A tyrosine on a largely hydrophobic helix lay at the centre of the site on the target, a CopG family ribbon-helix-helix protein from Hyphomicrobiales. A 94-residue minibinder set two helices around this ring and paired a short strand with a target strand. All structures and binding outcomes came from computed models of the complex, not from measurement.

Target sequence: MTQTMTLNLSEKEMTVLEELAREKGMSKTAIMRQALRLYQLVNVRLNAGEKMMFSGDEQRLIEFIGI

Starting binder, the first lead: SEELTVESAREFLEKLEALGDDYEEQLIDIMANRPFVTKIVNAGTKILDAIEAGKEEELSEYSKEQISLIFSIIIITYKVLSKLLKDGKIYFKS

In silico complex, binder last:
């Protein structure tokens, strides 16, 4: 089997996927599902009129709150 | 909006792979191509659903290279975006 069940990712992307799976204790397929859900969430929020913003100044607030 | 082809997917992936020290703003600009991102998400979901159901004959509209590029885009974007969101470097504003 080359990499995944039926997927033949590039060597670089397969390495990223394998690292993510190991770090999160998830199967490669579960990582792919989570990645799609994150993409979908971002897309839904942008289509609803929300803006994705760079928070350079707000990083200090997040650190202050302890997030 | 741009069609999802091998060429357009390759160009999109190359932009993601070229992200440098200023990647936060570059990623936001890349993700602002909402029609293309929608095409990526829809294709990736259809492909993964078909693979998990053992219905790979339903994927005849996608080349193997196209599938590989789509999932490469998804994985590299996930790595970058999830880290930025977790670290509080980007956020959504209404």
């Amino acid at each position: 089997m080359t990499q995944t069940m039926t997927l033949n990712l590039s060597e670089k992307e397969m390495t990223v996927l394998e690292e993510l799976a190991r770090e999160k204790g998830m199967s490669k397929t579960a990582i792919m599902r989570q990645a799609l859900r994150l993409y979908q969430l971002v897309n839904v929020r942008l289509n609803a009129g929300e803006k994705m913003m760079f928070s350079g100044d707000e990083q200090r607030l997040i650190e202050f709150i302890g997030i | 909006s741009e069609e999802l082809t091998v060429e357009s997917a390759r160009e999109f992936l190359e932009k993601l792979e070229a992200l440098g020290d200023d990647y936060e703003e570059q990623l936001i600009d890349i993700m602002a191509n909402r029609p293309f991102v929608t095409k990526i998400v829809n294709a990736g979901t259809k492909i993964l659903d078909a693979i998990e159901a053992g219905k790979e004959e339903e994927l005849s509209e996608y080349s193997k290279e196209q599938i590989s590029l789509i999932f490469s885009i998804i994985i590299i974007t996930y790595k970058v975006l999830s880290k930025l969101l977790k670290d509080g470097k980007i956020y959504f504003k209404s």

## Candidate 1: p.Ile74Leu

Binder Ile74, in helix 3, rested against target Ala35, Leu36 and Tyr39. The mutation p.Ile74Leu was notable for hardly moving predicted binding, and was not retained. Leucine kept these neighbours and added target Met32, suggesting that either isomer suited the patch.

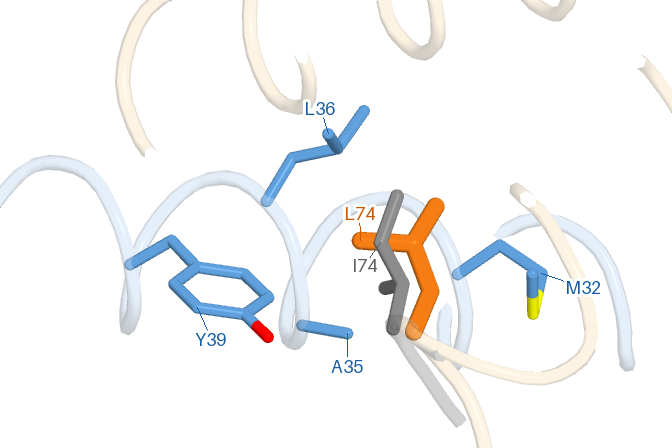
The mutation p.Ile74Leu (old side chain gray, new orange) is shown with target Met32, Ala35, Leu36 and Tyr39 (blue). The close-ups each come from a single predicted structure, whose polar contacts are dashed; only those that persist from model to model count as bonds in the text.

## Candidate 2: p.Pro35Leu/p.Val37Ile

In binder helix 2, Pro35 had no consistent partner and Val37 touched target Tyr39. The affinity of p.Pro35Leu/p.Val37Ile was estimated to be close to that of the current lead, which stood. Leu35 remained unengaged, while Ile37 also reached target Asn43, without evident net benefit.

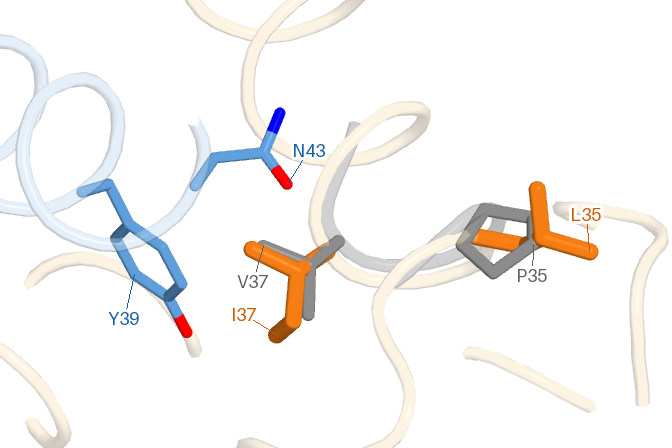
The mutations p.Pro35Leu/p.Val37Ile are shown with target Tyr39 and Asn43.

## Candidate 3: p.Leu13Met/p.Ile90Asn

Binder Leu13, in helix 1, grazed target Glu13, while strand residue Ile90 lay against target Met52, Met53 and Phe54. With p.Leu13Met/p.Ile90Asn, the modelled interaction was undermined. Met13 stayed marginal, Asn90 lost the packing, and backbone hydrogen bonds to target Ser55 disappeared. A polar amide probably suited this hydrophobic strand poorly, although neither mutation was tested alone.

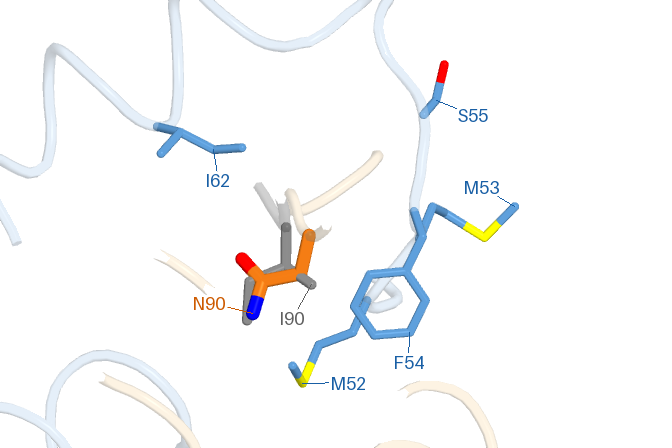
The mutation p.Ile90Asn is shown with target Met52, Met53, Phe54 and Ser55.

## Candidate 4: p.Met31Leu

Binder Met31, in helix 2, contacted target Tyr39, Val42 and Met52. Relative to the current lead, p.Met31Leu seemed to leave predicted complex formation unaffected, and was set aside. Leucine met target Phe64 instead, perhaps trading one hydrophobic surface for another.

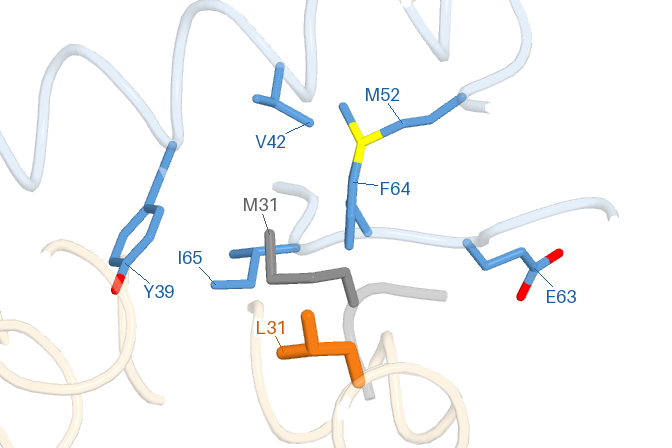
The mutation p.Met31Leu is shown with target Tyr39, Val42, Met52 and Phe64.

## Candidate 5: p.Val37Ile/p.Leu81Phe

Binder Val37 touched target Tyr39, and Leu81, in helix 3, touched target Leu38. The pair p.Val37Ile/p.Leu81Phe merited attention because it greatly improved predicted binding, and it became the current lead. Ile37 stayed on the tyrosine, Phe81 contacted target Leu38, Tyr39, Val42 and Met52, and binder Arg34 gained hydrogen bonds to target Tyr39 and Asn43. Helix 2 may have seated better, but this comparison could not separate the two mutations.

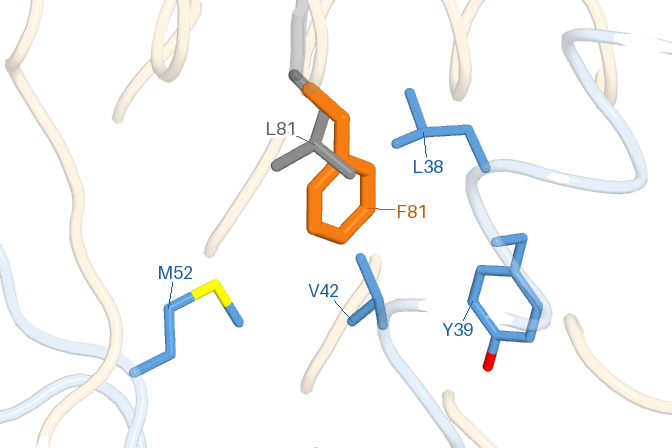
The mutation p.Leu81Phe is shown with target Leu38, Tyr39, Val42 and Met52.

## Candidate 6: p.Ile28Asp

Binder Ile28, in helix 2, leaned on target Phe54. The affinity of p.Ile28Asp was estimated to be lower than the current lead's. Aspartate still met the ring, but binder Arg34 and Thr38 lost hydrogen bonds to target Tyr39. Partly burying a carboxylate against an aromatic surface was probably costly.

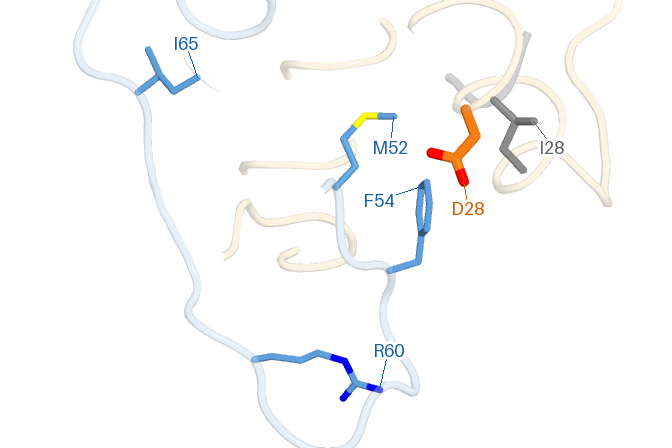
The mutation p.Ile28Asp is shown with target Met52, Phe54 and Arg60.

## Candidate 7: p.Asp49Gln/p.Phe81Glu

Binder Asp49, in helix 2, formed a salt bridge with target Arg33, and Phe81 covered the hydrophobic patch around target Val42. Owing to p.Asp49Gln/p.Phe81Glu, the computed interaction was severely weakened. Gln49 lost the bridge and Glu81 only brushed Val42. Either the missing ion pair or the new charge on a nonpolar surface could have been responsible.

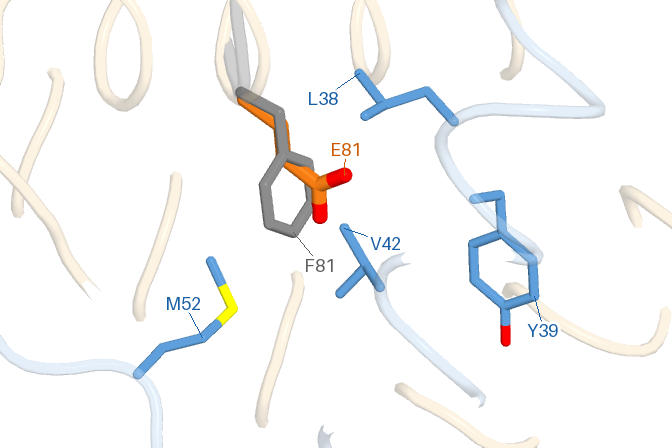
The mutation p.Phe81Glu is shown with target Leu38, Tyr39, Val42 and Met52.

## Candidate 8: p.Thr45Ile

Binder Thr45, in helix 2, scarcely reached target Arg33 and Leu36. Against the current lead, p.Thr45Ile appeared neutral for predicted complex formation and was not kept. Isoleucine engaged target Leu36 and Gln40, but binder Val41 lost contact with that glutamine, possibly cancelling the gain.

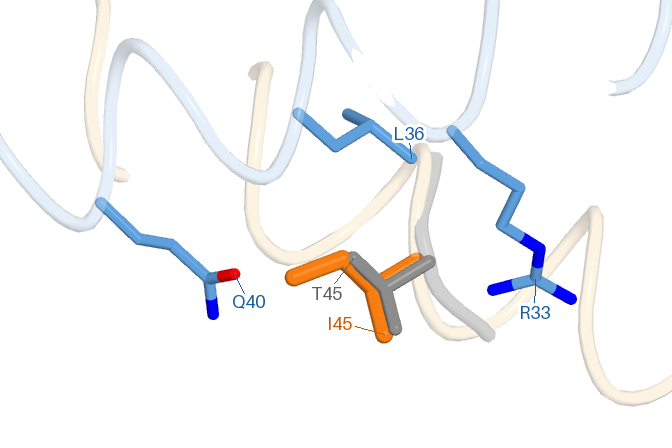
The mutation p.Thr45Ile is shown with target Arg33, Leu36 and Gln40.

## Candidate 9: p.Leu48Met

Binder Leu48, in helix 2, sat against target Met32 and Arg33. The mutation p.Leu48Met was of interest because it impaired predicted binding. Methionine kept both partners and added target Thr29, while binder Met31 and Val41 lost contacts. The longer, more flexible chain may have fitted less snugly.

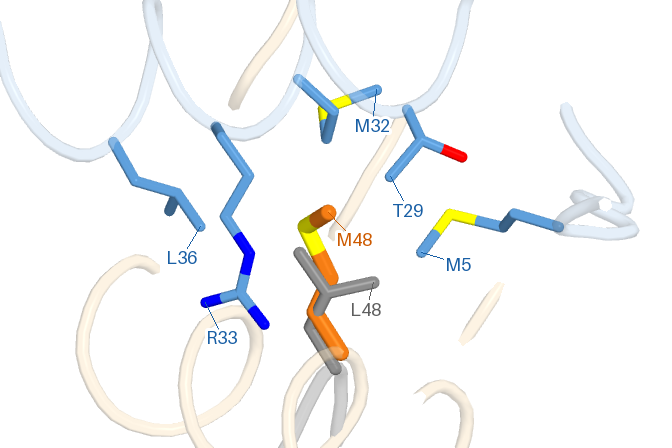
The mutation p.Leu48Met is shown with target Thr29, Met32 and Arg33.

## Candidate 10: p.Ile28Tyr

The mutation p.Ile28Tyr replaced the binder isoleucine adjoining target Phe54. Affinity was estimated to be far below the current lead's. Tyrosine contacted target Met52 and Phe54 and hydrogen-bonded to the Met52 backbone, yet binder Arg34 and Thr38 lost their bonds to target Tyr39. The bulky ring may have displaced helix 2.

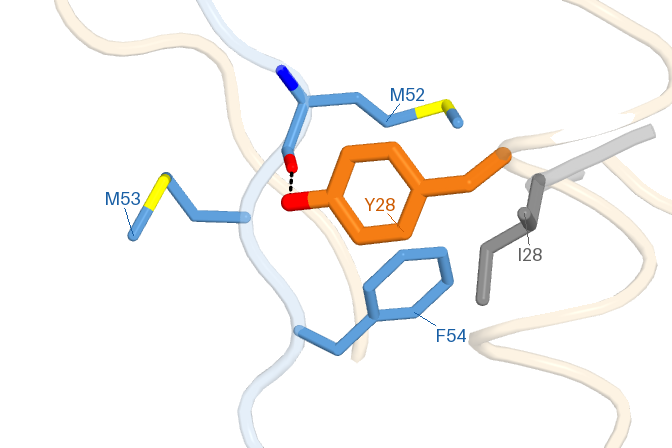
The mutation p.Ile28Tyr is shown with target Met52, Met53 and Phe54, with the old binder overlaid on the new pose.

## Candidate 11: p.Ile76Glu/p.Ser94His

Binder Ile76, in helix 3, touched target Glu13, and terminal Ser94 skimmed target Glu50. With p.Ile76Glu/p.Ser94His, the modelled interaction was weakened. His94 settled against Glu50, while Glu76 placed its negative charge beside Glu13. Repulsion was a plausible cause, though not an isolated one.

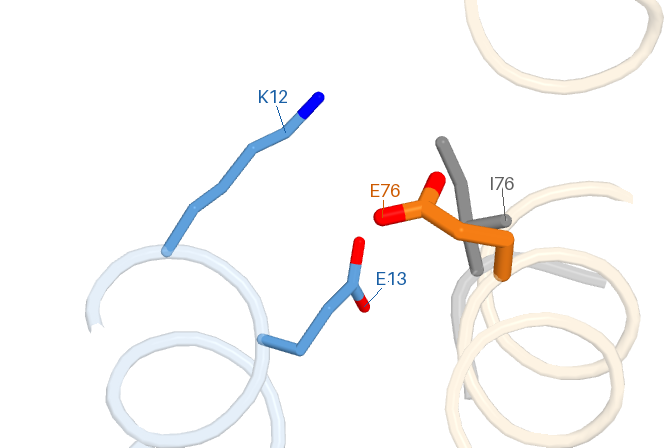
The mutation p.Ile76Glu is shown with target Lys12 and Glu13.

## Candidate 12: p.Arg34Glu

Binder Arg34, in helix 2, hydrogen-bonded to target Asn43 and Asn47, made a backbone bond to Tyr39 and lay along Leu46. Relative to the current lead, p.Arg34Glu was predicted to disfavor complex formation strongly. Glutamate held no lasting contact, probably because its shorter side chain lacked arginine's reach and hydrogen-bond donors.

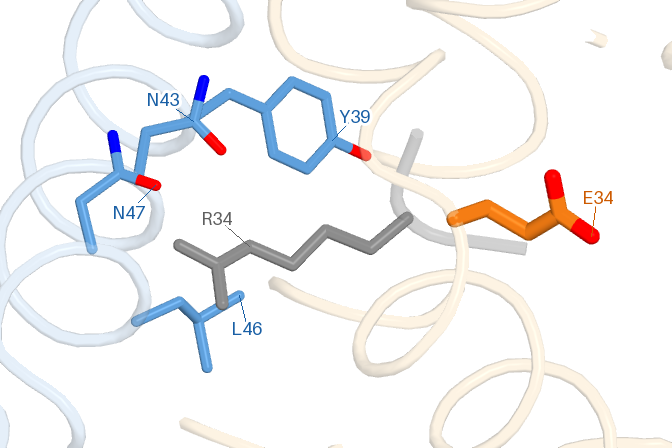
The mutation p.Arg34Glu is shown with target Tyr39, Asn43, Leu46 and Asn47.

## Candidate 13: p.Lys89Tyr

Binder Lys89, in the loop before the strand, bonded through its backbone to target Ser55. The mutation p.Lys89Tyr was noteworthy because it sharply impaired predicted binding. The bond between the backbones survived, but the other bond to Ser55 vanished, as did that from binder Arg34 to target Tyr39. These changes did not readily explain so large an effect.

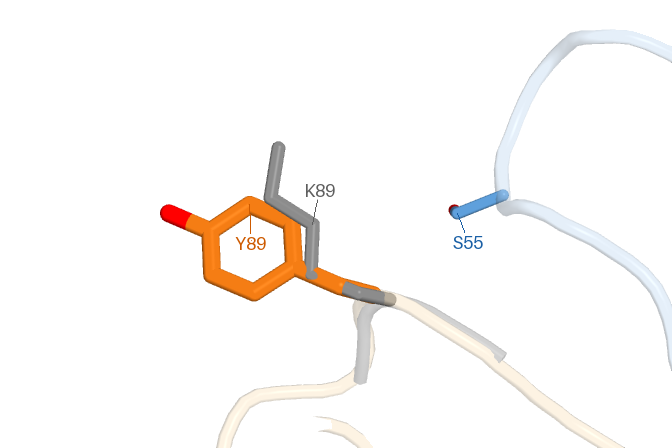
The mutation p.Lys89Tyr is shown with target Ser55.

## Candidate 14: p.Gly44Arg

Binder Gly44, in helix 2, made only glancing contact with target Leu36. The estimated affinity of p.Gly44Arg was far lower than the current lead's. The complex could not be modelled reliably, leaving the new contacts unknown. There was probably no room for arginine between the helices.

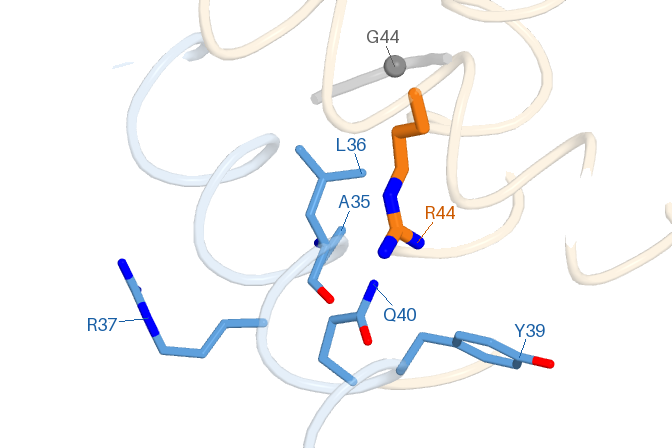
The p.Gly44Arg variant is overlaid on the earlier pose, with target Ala35, Leu36, Arg37, Tyr39 and Gln40.

## Candidate 15: p.Leu48Asn

The mutation p.Leu48Asn replaced the binder leucine covering target Met32 and Arg33. As a result, the predicted interaction was badly undermined. Asparagine lost both partners and touched only target Leu36. Together with the methionine result, this suggested a need for both hydrophobicity and leucine's shape.

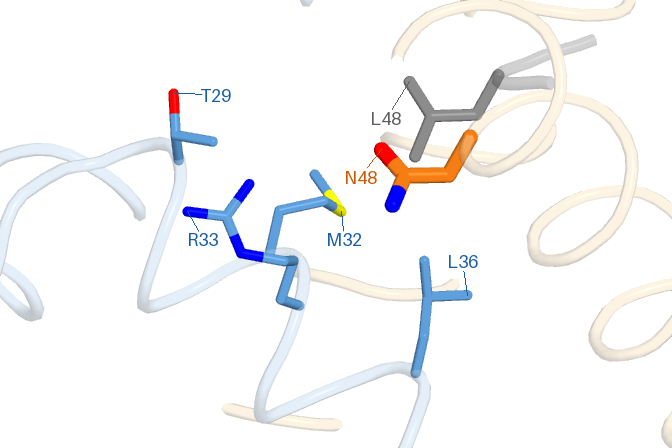
The mutation p.Leu48Asn is shown with target Met32, Arg33 and Leu36.

## Candidate 16: p.Lys93Phe

Binder Lys93, in the strand, paired its backbone with that of target Lys51. Compared with the current lead, p.Lys93Phe seemed to disfavor modelled complex formation heavily. Phenylalanine kept the pairing and touched target Met53, while target Tyr39 exchanged hydrogen bonds with binder Arg34 and Thr38 for bonds with Thr77. That distant rearrangement may have mattered, as the local contacts offered no explanation.

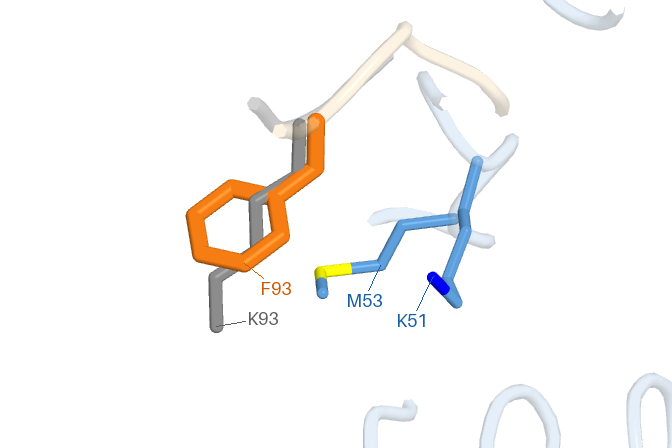
The mutation p.Lys93Phe is shown with target Lys51 and Met53.

## Candidate 17: p.Phe81Leu

Binder Phe81 spanned target Leu38, Tyr39, Val42 and Met52. The reversion p.Phe81Leu deserved notice because it improved predicted binding, and it became the current lead, with Ile37 retained. Leucine touched only target Val42, so the contacts did not explain the gain, though a smaller side chain may have fitted more easily. Phenylalanine had evidently been unnecessary for the advance in candidate 5.

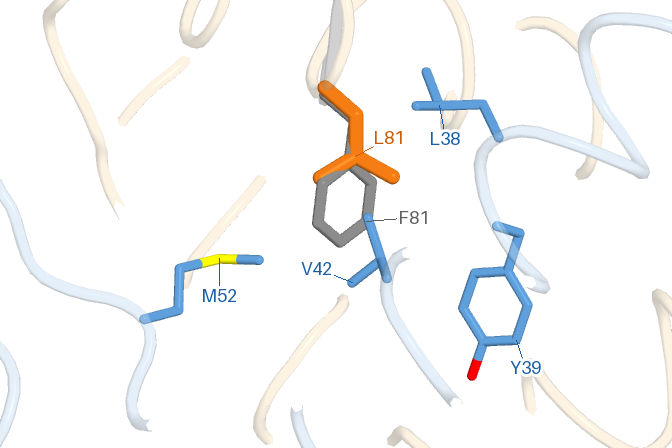
The mutation p.Phe81Leu is shown with target Leu38, Tyr39, Val42 and Met52.

## Candidate 18: p.Tyr91Asn

Binder Tyr91, in the strand, lay over target Met53 and Ser55 and hydrogen-bonded to Glu58. The affinity of p.Tyr91Asn was estimated to be much lower than the current lead's. Asparagine preserved backbone pairing with Met53 and bonded to Ser55, but lost the packing and the Glu58 bond. Strand pairing apparently needed support from the side chain.

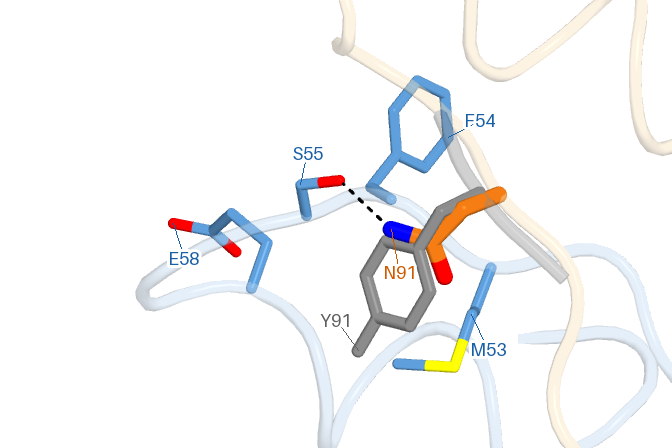
The mutation p.Tyr91Asn is shown with target Met53, Phe54, Ser55 and Glu58.

## Final design and target preferences

The best design overall was candidate 17: SEELTVESAREFLEKLEALGDDYEEQLIDIMANRPFITKIVNAGTKILDAIEAGKEEELSEYSKEQISLIFSIIIITYKVLSKLLKDGKIYFKS

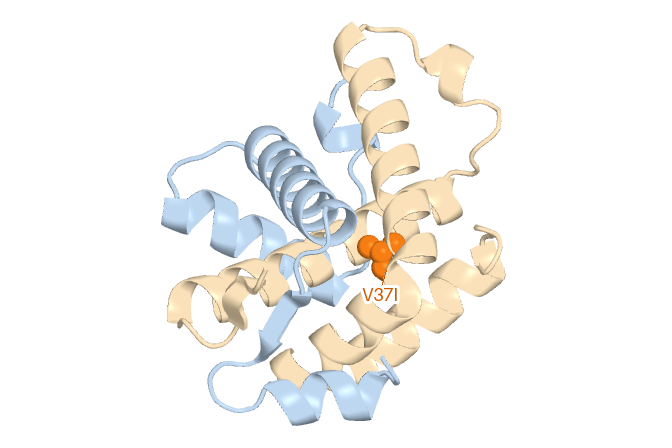
The final complex is shown with the target pale blue, the binder pale orange and the side chain differing from the start as orange spheres.

This design had a confidently modelled interface and far better predicted binding than the start, from which it differed only by p.Val37Ile. The same mutation had brought no gain alongside p.Pro35Leu, so either Leu35 masked its benefit or the predictions varied.

On binder helix 2, the predictions favored isoleucine at 37 against target Tyr39, arginine at 34 reaching target Asn43 and Asn47, and glycine at 44. They also favored branched aliphatic residues, Ile28 on target Phe54 and Leu48 on target Met32 and Arg33. On helix 3, leucine was preferred to phenylalanine at 81. The binder strand fared best with hydrophobic Ile90 and aromatic Tyr91 along target Met52 to Ser55, flanked by Lys89 and Lys93.

The predictions disfavored acids at binder positions 28 and 34, aromatic rings at 28, 89 and 93, arginine at 44, and asparagine in place of packing side chains. Less certainly, because the mutations were paired, they argued against acids at 76 and 81 and against breaking the salt bridge from binder Asp49 to target Arg33. Overall, they favored side chains of matching shape and polarity over those that merely touched more of the target.